Minibinder design against a phage terminase Nu1 subunit

The target is the phage terminase Nu1 subunit from Xanthobacter, or possibly one domain of it.

Target sequence: MTETLFTNELTADQLAAFLGVTPKTIRNHAERGVVVRSGRGKYLLAESIRNMLAEARKGSRTNDLHREQLALVREKRRAAELRNAEAEGRVIDLTEAEAVVDAIVATFRVGLDSLPAKTTRDVSLRKAIKAEADAILLAASRKFAALAGTHNNETMMETDNDE

Starting binder: MILIEDFNSIIAEFAEEFMEGLFGLVDFVPSYSDDPDDPENVVKAIFEMFKQAVDKLPDHRHPKYLKVEKRFKKRFKKISK

Folding the sequences together gives this model.
Amino acid sequence: MTETLFTNELTADQLAAFLGVTPKTIRNHAERGVVVRSGRGKYLLAESIRNMLAEARKGSRTNDLHREQLALVREKRRAAELRNAEAEGRVIDLTEAEAVVDAIVATFRVGLDSLPAKTTRDVSLRKAIKAEADAILLAASRKFAALAGTHNNETMMETDNDE
Amino acid sequence: MILIEDFNSIIAEFAEEFMEGLFGLVDFVPSYSDDPDDPENVVKAIFEMFKQAVDKLPDHRHPKYLKVEKRFKKRFKKISK
Repeated sequence: MTETLFTNELTADQLAAFLGVTPKTIRNHAERGVVVRSGRGKYLLAESIRNMLAEARKGSRTNDLHREQLALVREKRRAAELRNAEAEGRVIDLTEAEAVVDAIVATFRVGLDSLPAKTTRDVSLRKAIKAEADAILLAASRKFAALAGTHNNETMMETDNDE
Repeated sequence: MILIEDFNSIIAEFAEEFMEGLFGLVDFVPSYSDDPDDPENVVKAIFEMFKQAVDKLPDHRHPKYLKVEKRFKKRFKKISK
């Protein structure tokens, strides 16, 4: 009983009923080699299912390629906008950008060096404030350097939007 | 070369992260000091440093900087009561 229901050799009608398609669809897939024939009017269930699953995986790969193509288009558009902005004087070079960051960090460091004495007489609190302030400045400098390196490679792309 | 607008956005993100770190210091003050003025003094000094540093930016009135300033003013009021 069970073996009759799960035989690997099916007619076009049986395979179509199992897959929820028409027998014409089964014959079309057989012409492409996706549905596997075992003889006159007989088709292999397990082999055909494996081939159909493989075809579905190729479609998922195509969606990944579309995502990459969109990223490239955005990159090229960004490059054109940068050239226009340069002509209009709306750009800053990375050397000038680094100098501005360094000036901001230096301003914070001068302020932070005086902070412990301006806020408390507690020596332990002064040390804690200075240690955390130094760590924060170091982390911020590392984050800016990483963003600047990313911008050198990705000035053609805008990736932060859900839009 | 980068757009000035993109540079200002990066610096605004940096300022937000930096100020969050500094306000974390305020949470430690009661663990080190019984002086009721120490938390307020730390917050005032931090906020003044933020304003002085932001004033050095090419476009310190950028909406992202103002948003960061507004968030920290709100937190400052909670501590200064």

All structures and outcomes here are computed, with each design judged at its predicted interface rather than measured.

Trial 1. D6E/I10E/N41R. Binder D6 grazes target R78 and H151, I10 rests on target F144 and L147, and N41 meets target T119. Predicted affinity is about unchanged, and the starting design stays. E10 leaves F144 but keeps L147 and hydrogen-bonds to H151, while E6 and R41 add no partners. The new polar contact may offset the lost hydrophobic one.

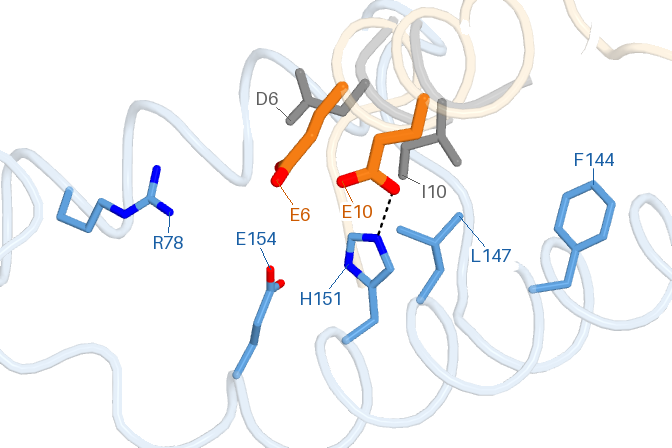
I10E and D6E near target F144, L147 and H151, with old side chains in gray, new ones in orange and target residues in blue. Only one of the repeated predictions is pictured each time, with dashes for its possible hydrogen bonds; some don't hold up in repeat predictions, and the text doesn't count them.

Trial 2. E17D/L25N/F50K. In the binder's first helix, E17 forms a salt bridge with target K143 and L25 lies against target I129 and E132; in the second, F50 brushes target F108. The set is predicted to be very damaging and is dropped. No reliable pose emerges, so new contacts are unknown. Replacing hydrophobic residues with polar ones could weaken both the interface and the binder's own core.

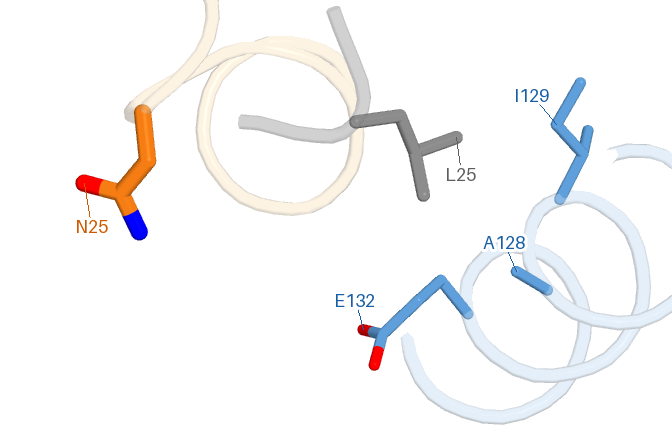
L25N laid onto the earlier design's pose, beside target A128, I129 and E132.

Trial 3. L22I/Y32T/V42N. Binder L22 contacts target I136, Y32 covers target S124, L125 and A128, and V42 touches target T119. The calculation disfavors the variant, which is set aside without a trustworthy pose. Isoleucine and threonine branch close to the backbone and asparagine is a poor helix former, so less stable helices are one possible cause.

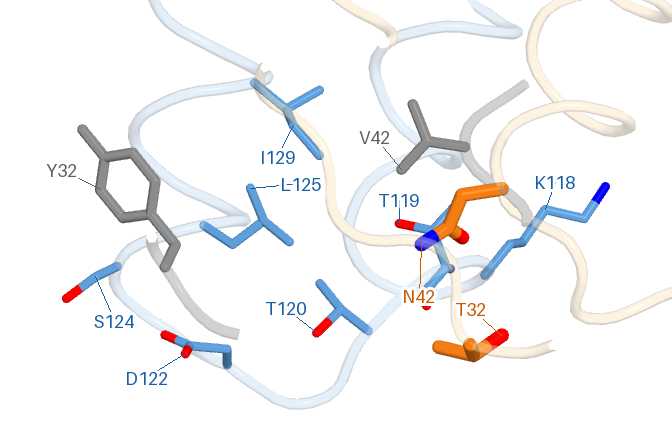
Y32T and V42N laid onto the earlier design's pose, near target T119, S124 and L125.

Trial 4. F18M/D38E/L57M. Binder F18 sits against target F108, I136 and L137, D38 hydrogen-bonds to target T120 and touches L125, and the loop residue L57 meets target I104. Predicted affinity rises, making this the best design so far. M18 keeps the old partners and adds A140, E38 retains the hydrogen bond but leaves L125, and M57 stays on I104. Binder F14, M19 and L22 also gain hydrophobic contacts, suggesting that flexible methionine lets the first helix settle, though no mutation is tested alone.

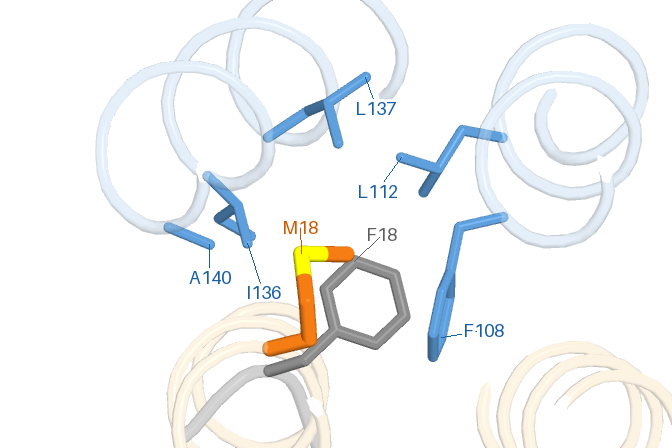
F18M among target F108, L112, I136, L137 and A140.

Trial 5. L25D/E38P/M49V. Binder L25 touches target E132, E38 hydrogen-bonds to target T120, and M49 spans target F108, G111 and L112. These mutations are predicted to destabilize the complex severely and are discarded. The model cannot place the binder with confidence. Plausibly, aspartate repels E132, proline cannot supply the side-chain hydrogen bond, and valine is too short to replace methionine.

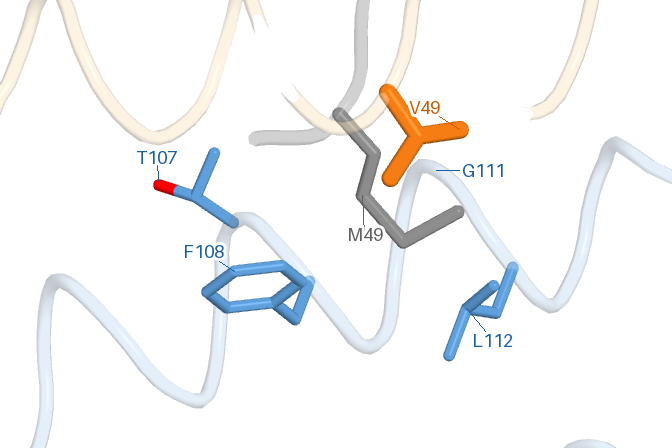
M49V facing target T107, F108, G111 and L112.

Trial 6. I2V/E13D/M18G. Binder I2 pairs backbone to backbone with target I92, E13 touches target L147, and M18 fills the space by target F108, I136, L137 and A140. Predicted affinity falls sharply, and the variant is rejected. With no dependable pose, the cause is uncertain. M18G is the likeliest, since glycine both removes a central hydrophobic side chain and loosens a helix.

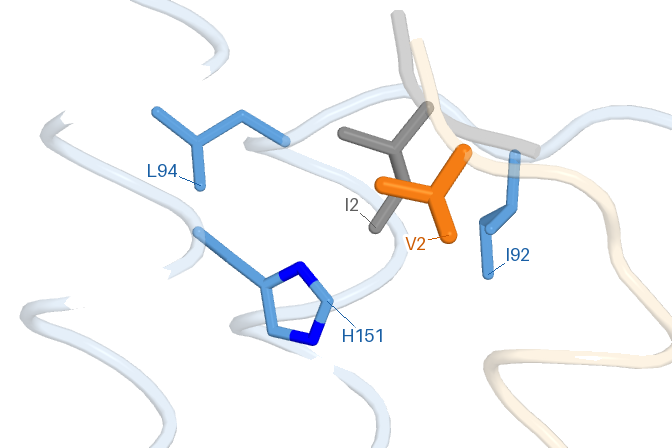
I2V near target I92 and L94.

Trial 7. L3R/E38L/M49Y. Binder L3 leans on target L82, E38 holds target T120, and M49 lies over target F108, G111 and L112. The combination is expected to hurt and is not kept. R3 gains a salt bridge with target E81, and Y49 hydrogen-bonds to target G111, S114 and K118. However, Y49 leaves F108, and L38 trades the T120 hydrogen bond for contact with target T119. The new polar bonds, probably exposed to water, may not repay those losses.

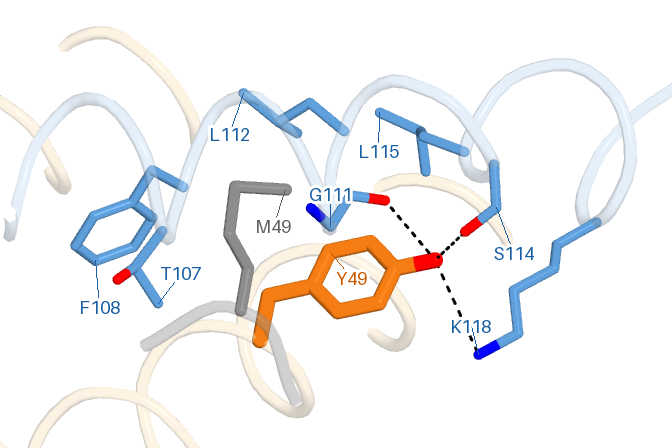
M49Y with target F108, G111, L112, S114, L115 and K118.

Trial 8. I4K/V42M/A53I. Binder I4 forms a backbone hydrogen bond with target R90 and touches V91; in the second helix, V42 meets target T119 and A53 meets target F108. The calculation favors this set, which becomes the best design so far. K4 preserves the backbone bond, hydrogen-bonds to the backbone of target G89 and reaches I92. M42 extends to target L115 and I129, and I53 adds T107. Longer side chains seem to fill unused space, although their separate contributions are unknown.

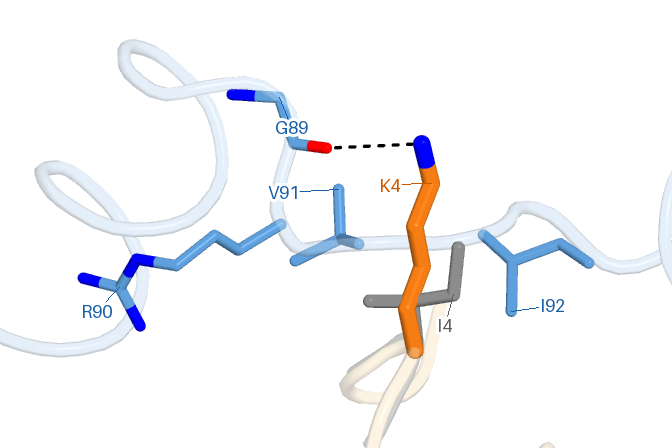
I4K along target G89, R90, V91 and I92.

Trial 9. M1Y/F7V/L22E. Binder M1 lies on target E86, V91 and D93, F7 nestles among target I92, A97, V100 and V101, and L22 now contacts target F108 and L112. A large loss of affinity is predicted, so none is carried forward. The pose is too uncertain to read. L22E would put a charge against a hydrophobic surface, and valine may be too small at position 7.

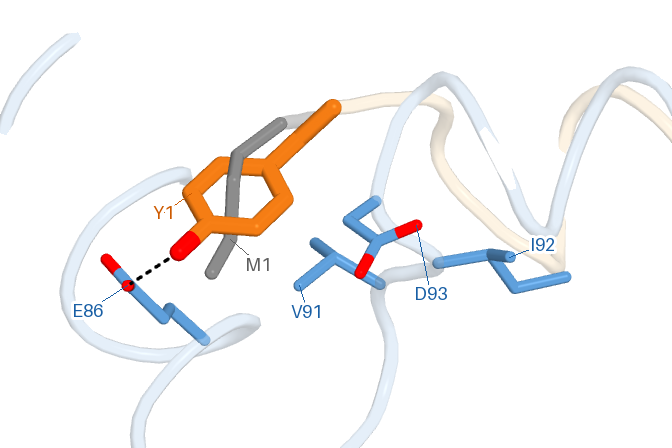
M1Y beside target E86, V91, I92 and D93.

Trial 10. F7W/E38Q/K56Y. Binder F7 occupies the patch around target I92 and V101, E38 contacts target T119 and hydrogen-bonds to T120, and K56 skims target V100, A103, I104 and T107. The variant is strongly disfavored by the calculation and dropped. W7 adds target F144 and Y56 sits more firmly on A103, I104 and T107, but Q38 loses T120. Binder I53 and P58 also lose contacts, so the bulky rings may disturb the fit around them.

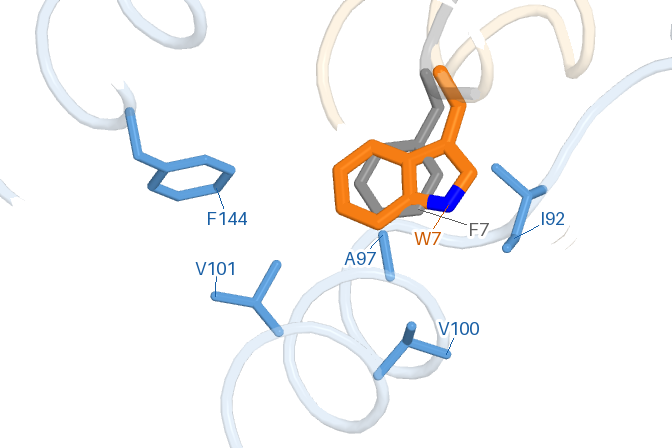
F7W among target I92, A97, V100, V101 and F144.

Trial 11. I2V/M18L/F28R. Binder I2 shares a backbone hydrogen bond with target I92, M18 contacts target F108 and A140, and F28 lies on target A128 and E132. The mutations are predicted to be tolerated, with no clear gain, and the best design so far stands. V2 keeps the backbone bond, which needs no particular side chain, and L18 adds target L137. R28 exchanges ring contacts for a salt bridge with E132. This tolerance makes I2V an unlikely cause of the loss in trial 6.

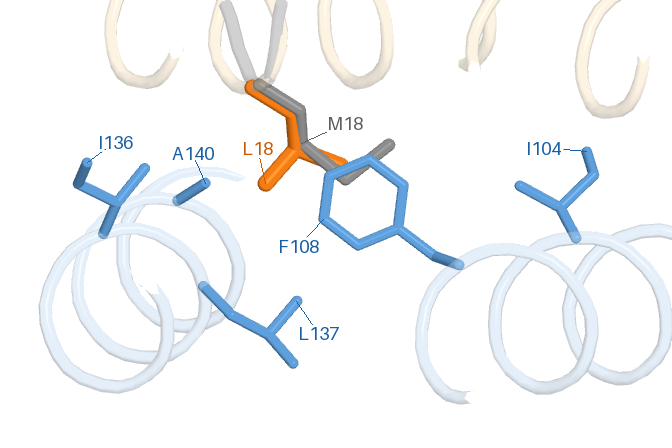
M18L with target I104, F108, I136, L137 and A140.

Trial 12. I11Y/F14V/M42W. Binder I11 touches target I104 and F144, F14 also meets F144, and M42 contacts target L115, T119 and I129. Predicted affinity drops steeply, and the set is abandoned. Y11 shifts from F144 to target V100, V14 adds target A140 and K143, and W42 keeps the same partners. The salt bridge from binder E17 to K143 and the hydrogen bond from binder E38 to target T120 both disappear, perhaps because the larger rings displace the helices.

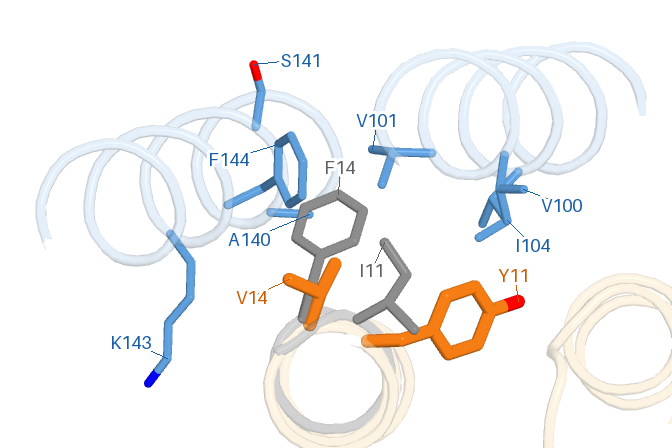
F14V and I11Y near target V100, I104, A140, K143 and F144.

Trial 13. F7L/F14L. Both sit in the binder's first helix, F7 against target I92, A97, V100 and V101, and F14 against target F144. The pair is predicted to stabilize the complex and is adopted. L7 retains only I92 and A97, while L14 keeps F144 and adds target A140. Binder E13 takes over the salt bridge with target K143 from E17. The contacts do not clearly explain the gain; leucine may simply fit these positions with less crowding.

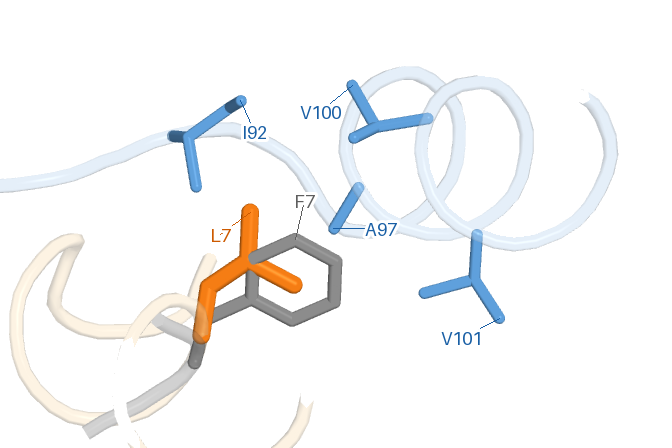
F7L facing target I92, A97, V100 and V101.

Trial 14. E17D/D35N/H60E. Binder E17 rests against target K143, while the loop residues D35 and H60 have no lasting target partners. The calculation disfavors the change, and it is not retained. D17 makes a salt bridge with K143, and N35 and E60 remain off the interface. Binder V29 and P58 lose target T119 and V100, respectively. Aspartate's weaker helix preference or altered loops could be responsible, but the evidence is thin.

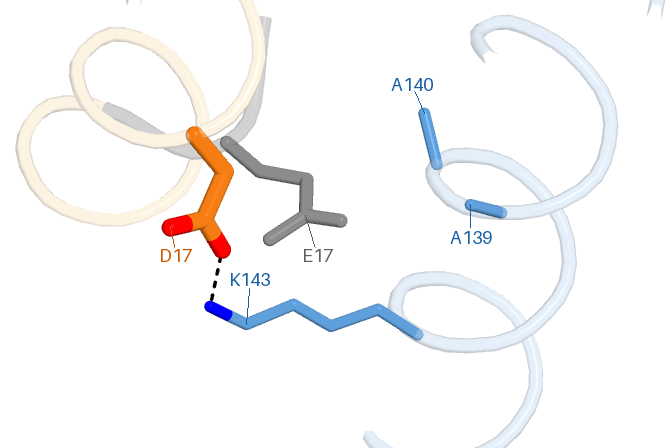
E17D near target A139, A140 and K143.

Trial 15. I10F/Y32Q/I46V. Binder I10 contacts target F144, L147 and H151, Y32 lies on target L125, and I46 meets target L115. This set is predicted to be advantageous and becomes the best design so far. F10 keeps its predecessor's partners and adds target V101 and A148, whereas Q32 only grazes L125 and V46 withdraws from the target. The ring at position 10 probably drives the gain by bridging hydrophobic patches, though it is not tested separately.

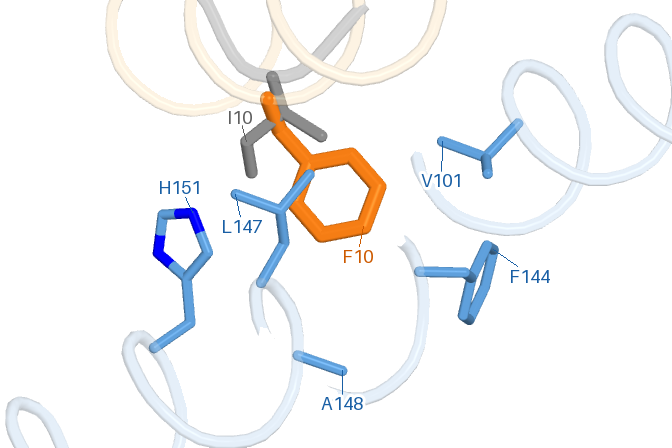
I10F among target V101, F144, L147, A148 and H151.

Trial 16. L3A/E38K/N41Q. Binder L3 brushes target A85, R90 and V91, E38 hydrogen-bonds to target T120 and touches L125, and N41 hydrogen-bonds to the backbone of target T119. Predicted affinity falls, and the mutations are left behind. A3 remains peripheral. K38 and Q41 still touch the same target residues, but neither keeps its hydrogen bond, which likely loosens the start of the second helix.

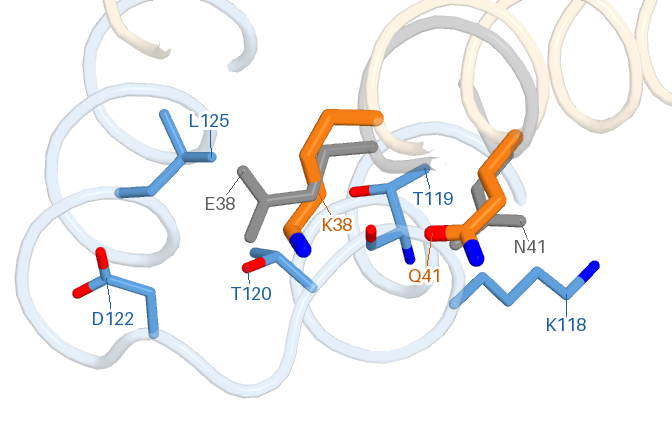
E38K and N41Q near target K118, T119, T120 and L125.

Trial 17. L7Q/E17R/F28N. Binder L7 sits on target I92 and A97, E17 on target K143, and F28 across target A128, I129 and E132. The variant is expected to hurt badly and is rejected. Q7 hydrogen-bonds to the A97 backbone and N28 to E132, but both give up hydrophobic contacts. R17 also brings a positive charge close to K143. Repulsion and lost packing probably outweigh the new bonds.

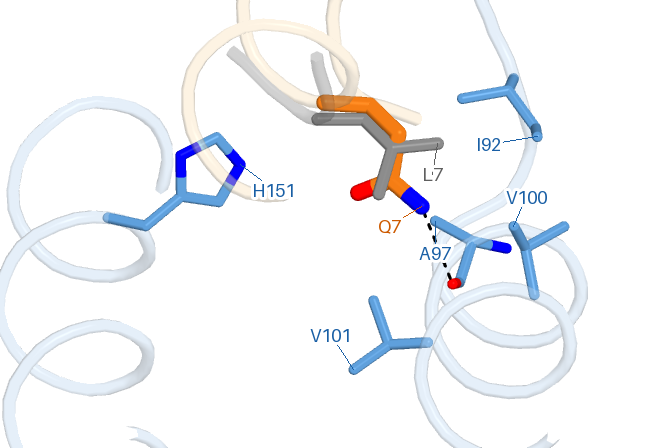
L7Q beside target I92, A97, V100 and V101.

Trial 18. F28H/Q32T/E48F. Binder F28 covers target A128, I129 and E132, Q32 skims target L125, and E48 has no steady partner. These mutations are predicted to destabilize the complex and are not adopted. H28, T32 and F48 make only glancing contact with target E132, D122 and K118, respectively. Histidine seems to surrender the ring's packing without the salt bridge that arginine offered in trial 11.

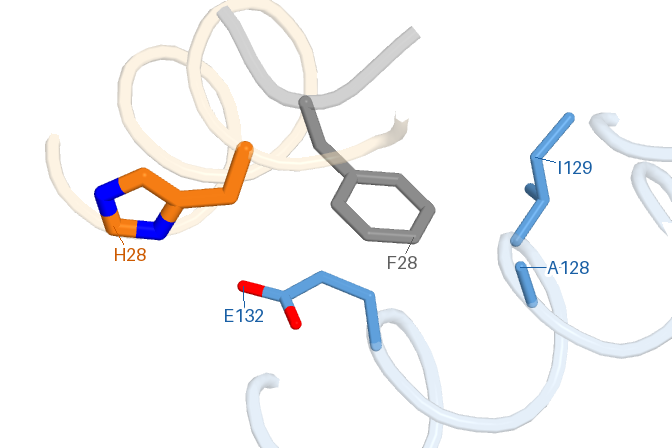
F28H near target A128, I129 and E132.

The best design overall comes from trial 15 and carries I4K/F7L/I10F/F14L/F18M/Y32Q/D38E/V42M/I46V/A53I/L57M. Its interface is modelled with confidence, and its predicted affinity is far above that of the starting design.

Final binder: MILKEDLNSFIAELAEEMMEGLFGLVDFVPSQSDDPDEPENMVKAVFEMFKQIVDKMPDHRHPKYLKVEKRFKKRFKKISK

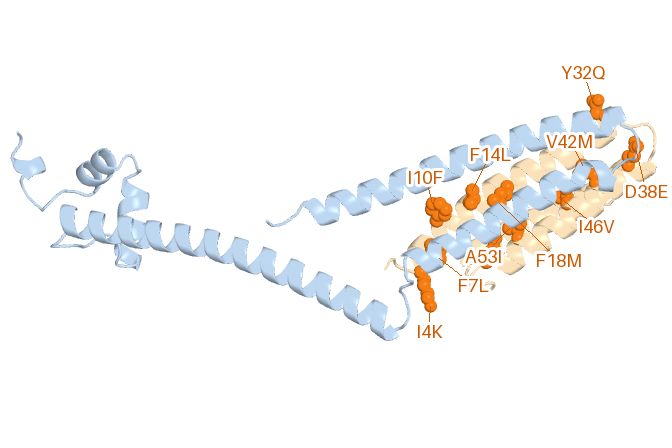
The whole final complex, with the target pale blue, the binder pale orange and side chains that differ from the start as orange spheres.

The predictions favor a hydrophobic face with polar anchors at its edges, although every mutation is judged in combination with others. Along the binder's first helix, they favor leucine at 7 against target I92 and A97, phenylalanine at 10 between target V101 and F144, and leucine at 14 on F144. Target F108 draws methionine or leucine at 18, along with binder L22, M49 and I53. Methionine at 42 reaches target L115 and I129, and position 28 suits phenylalanine or an arginine paired with target E132.

At the edges, the calculation favors backbone pairing of binder residues 2 and 4 with target I92 and R90, lysine at 4, and glutamate near target K143. Binder E38 and N41 supply hydrogen bonds to target T120 and T119, and every variant replacing E38 is predicted to bind less well. The patterns to avoid, by these predictions, are glycine at 18, charge at 22, polar residues at 7 or 25, a positive residue facing K143, and larger rings at 7, 11, 42 or 49.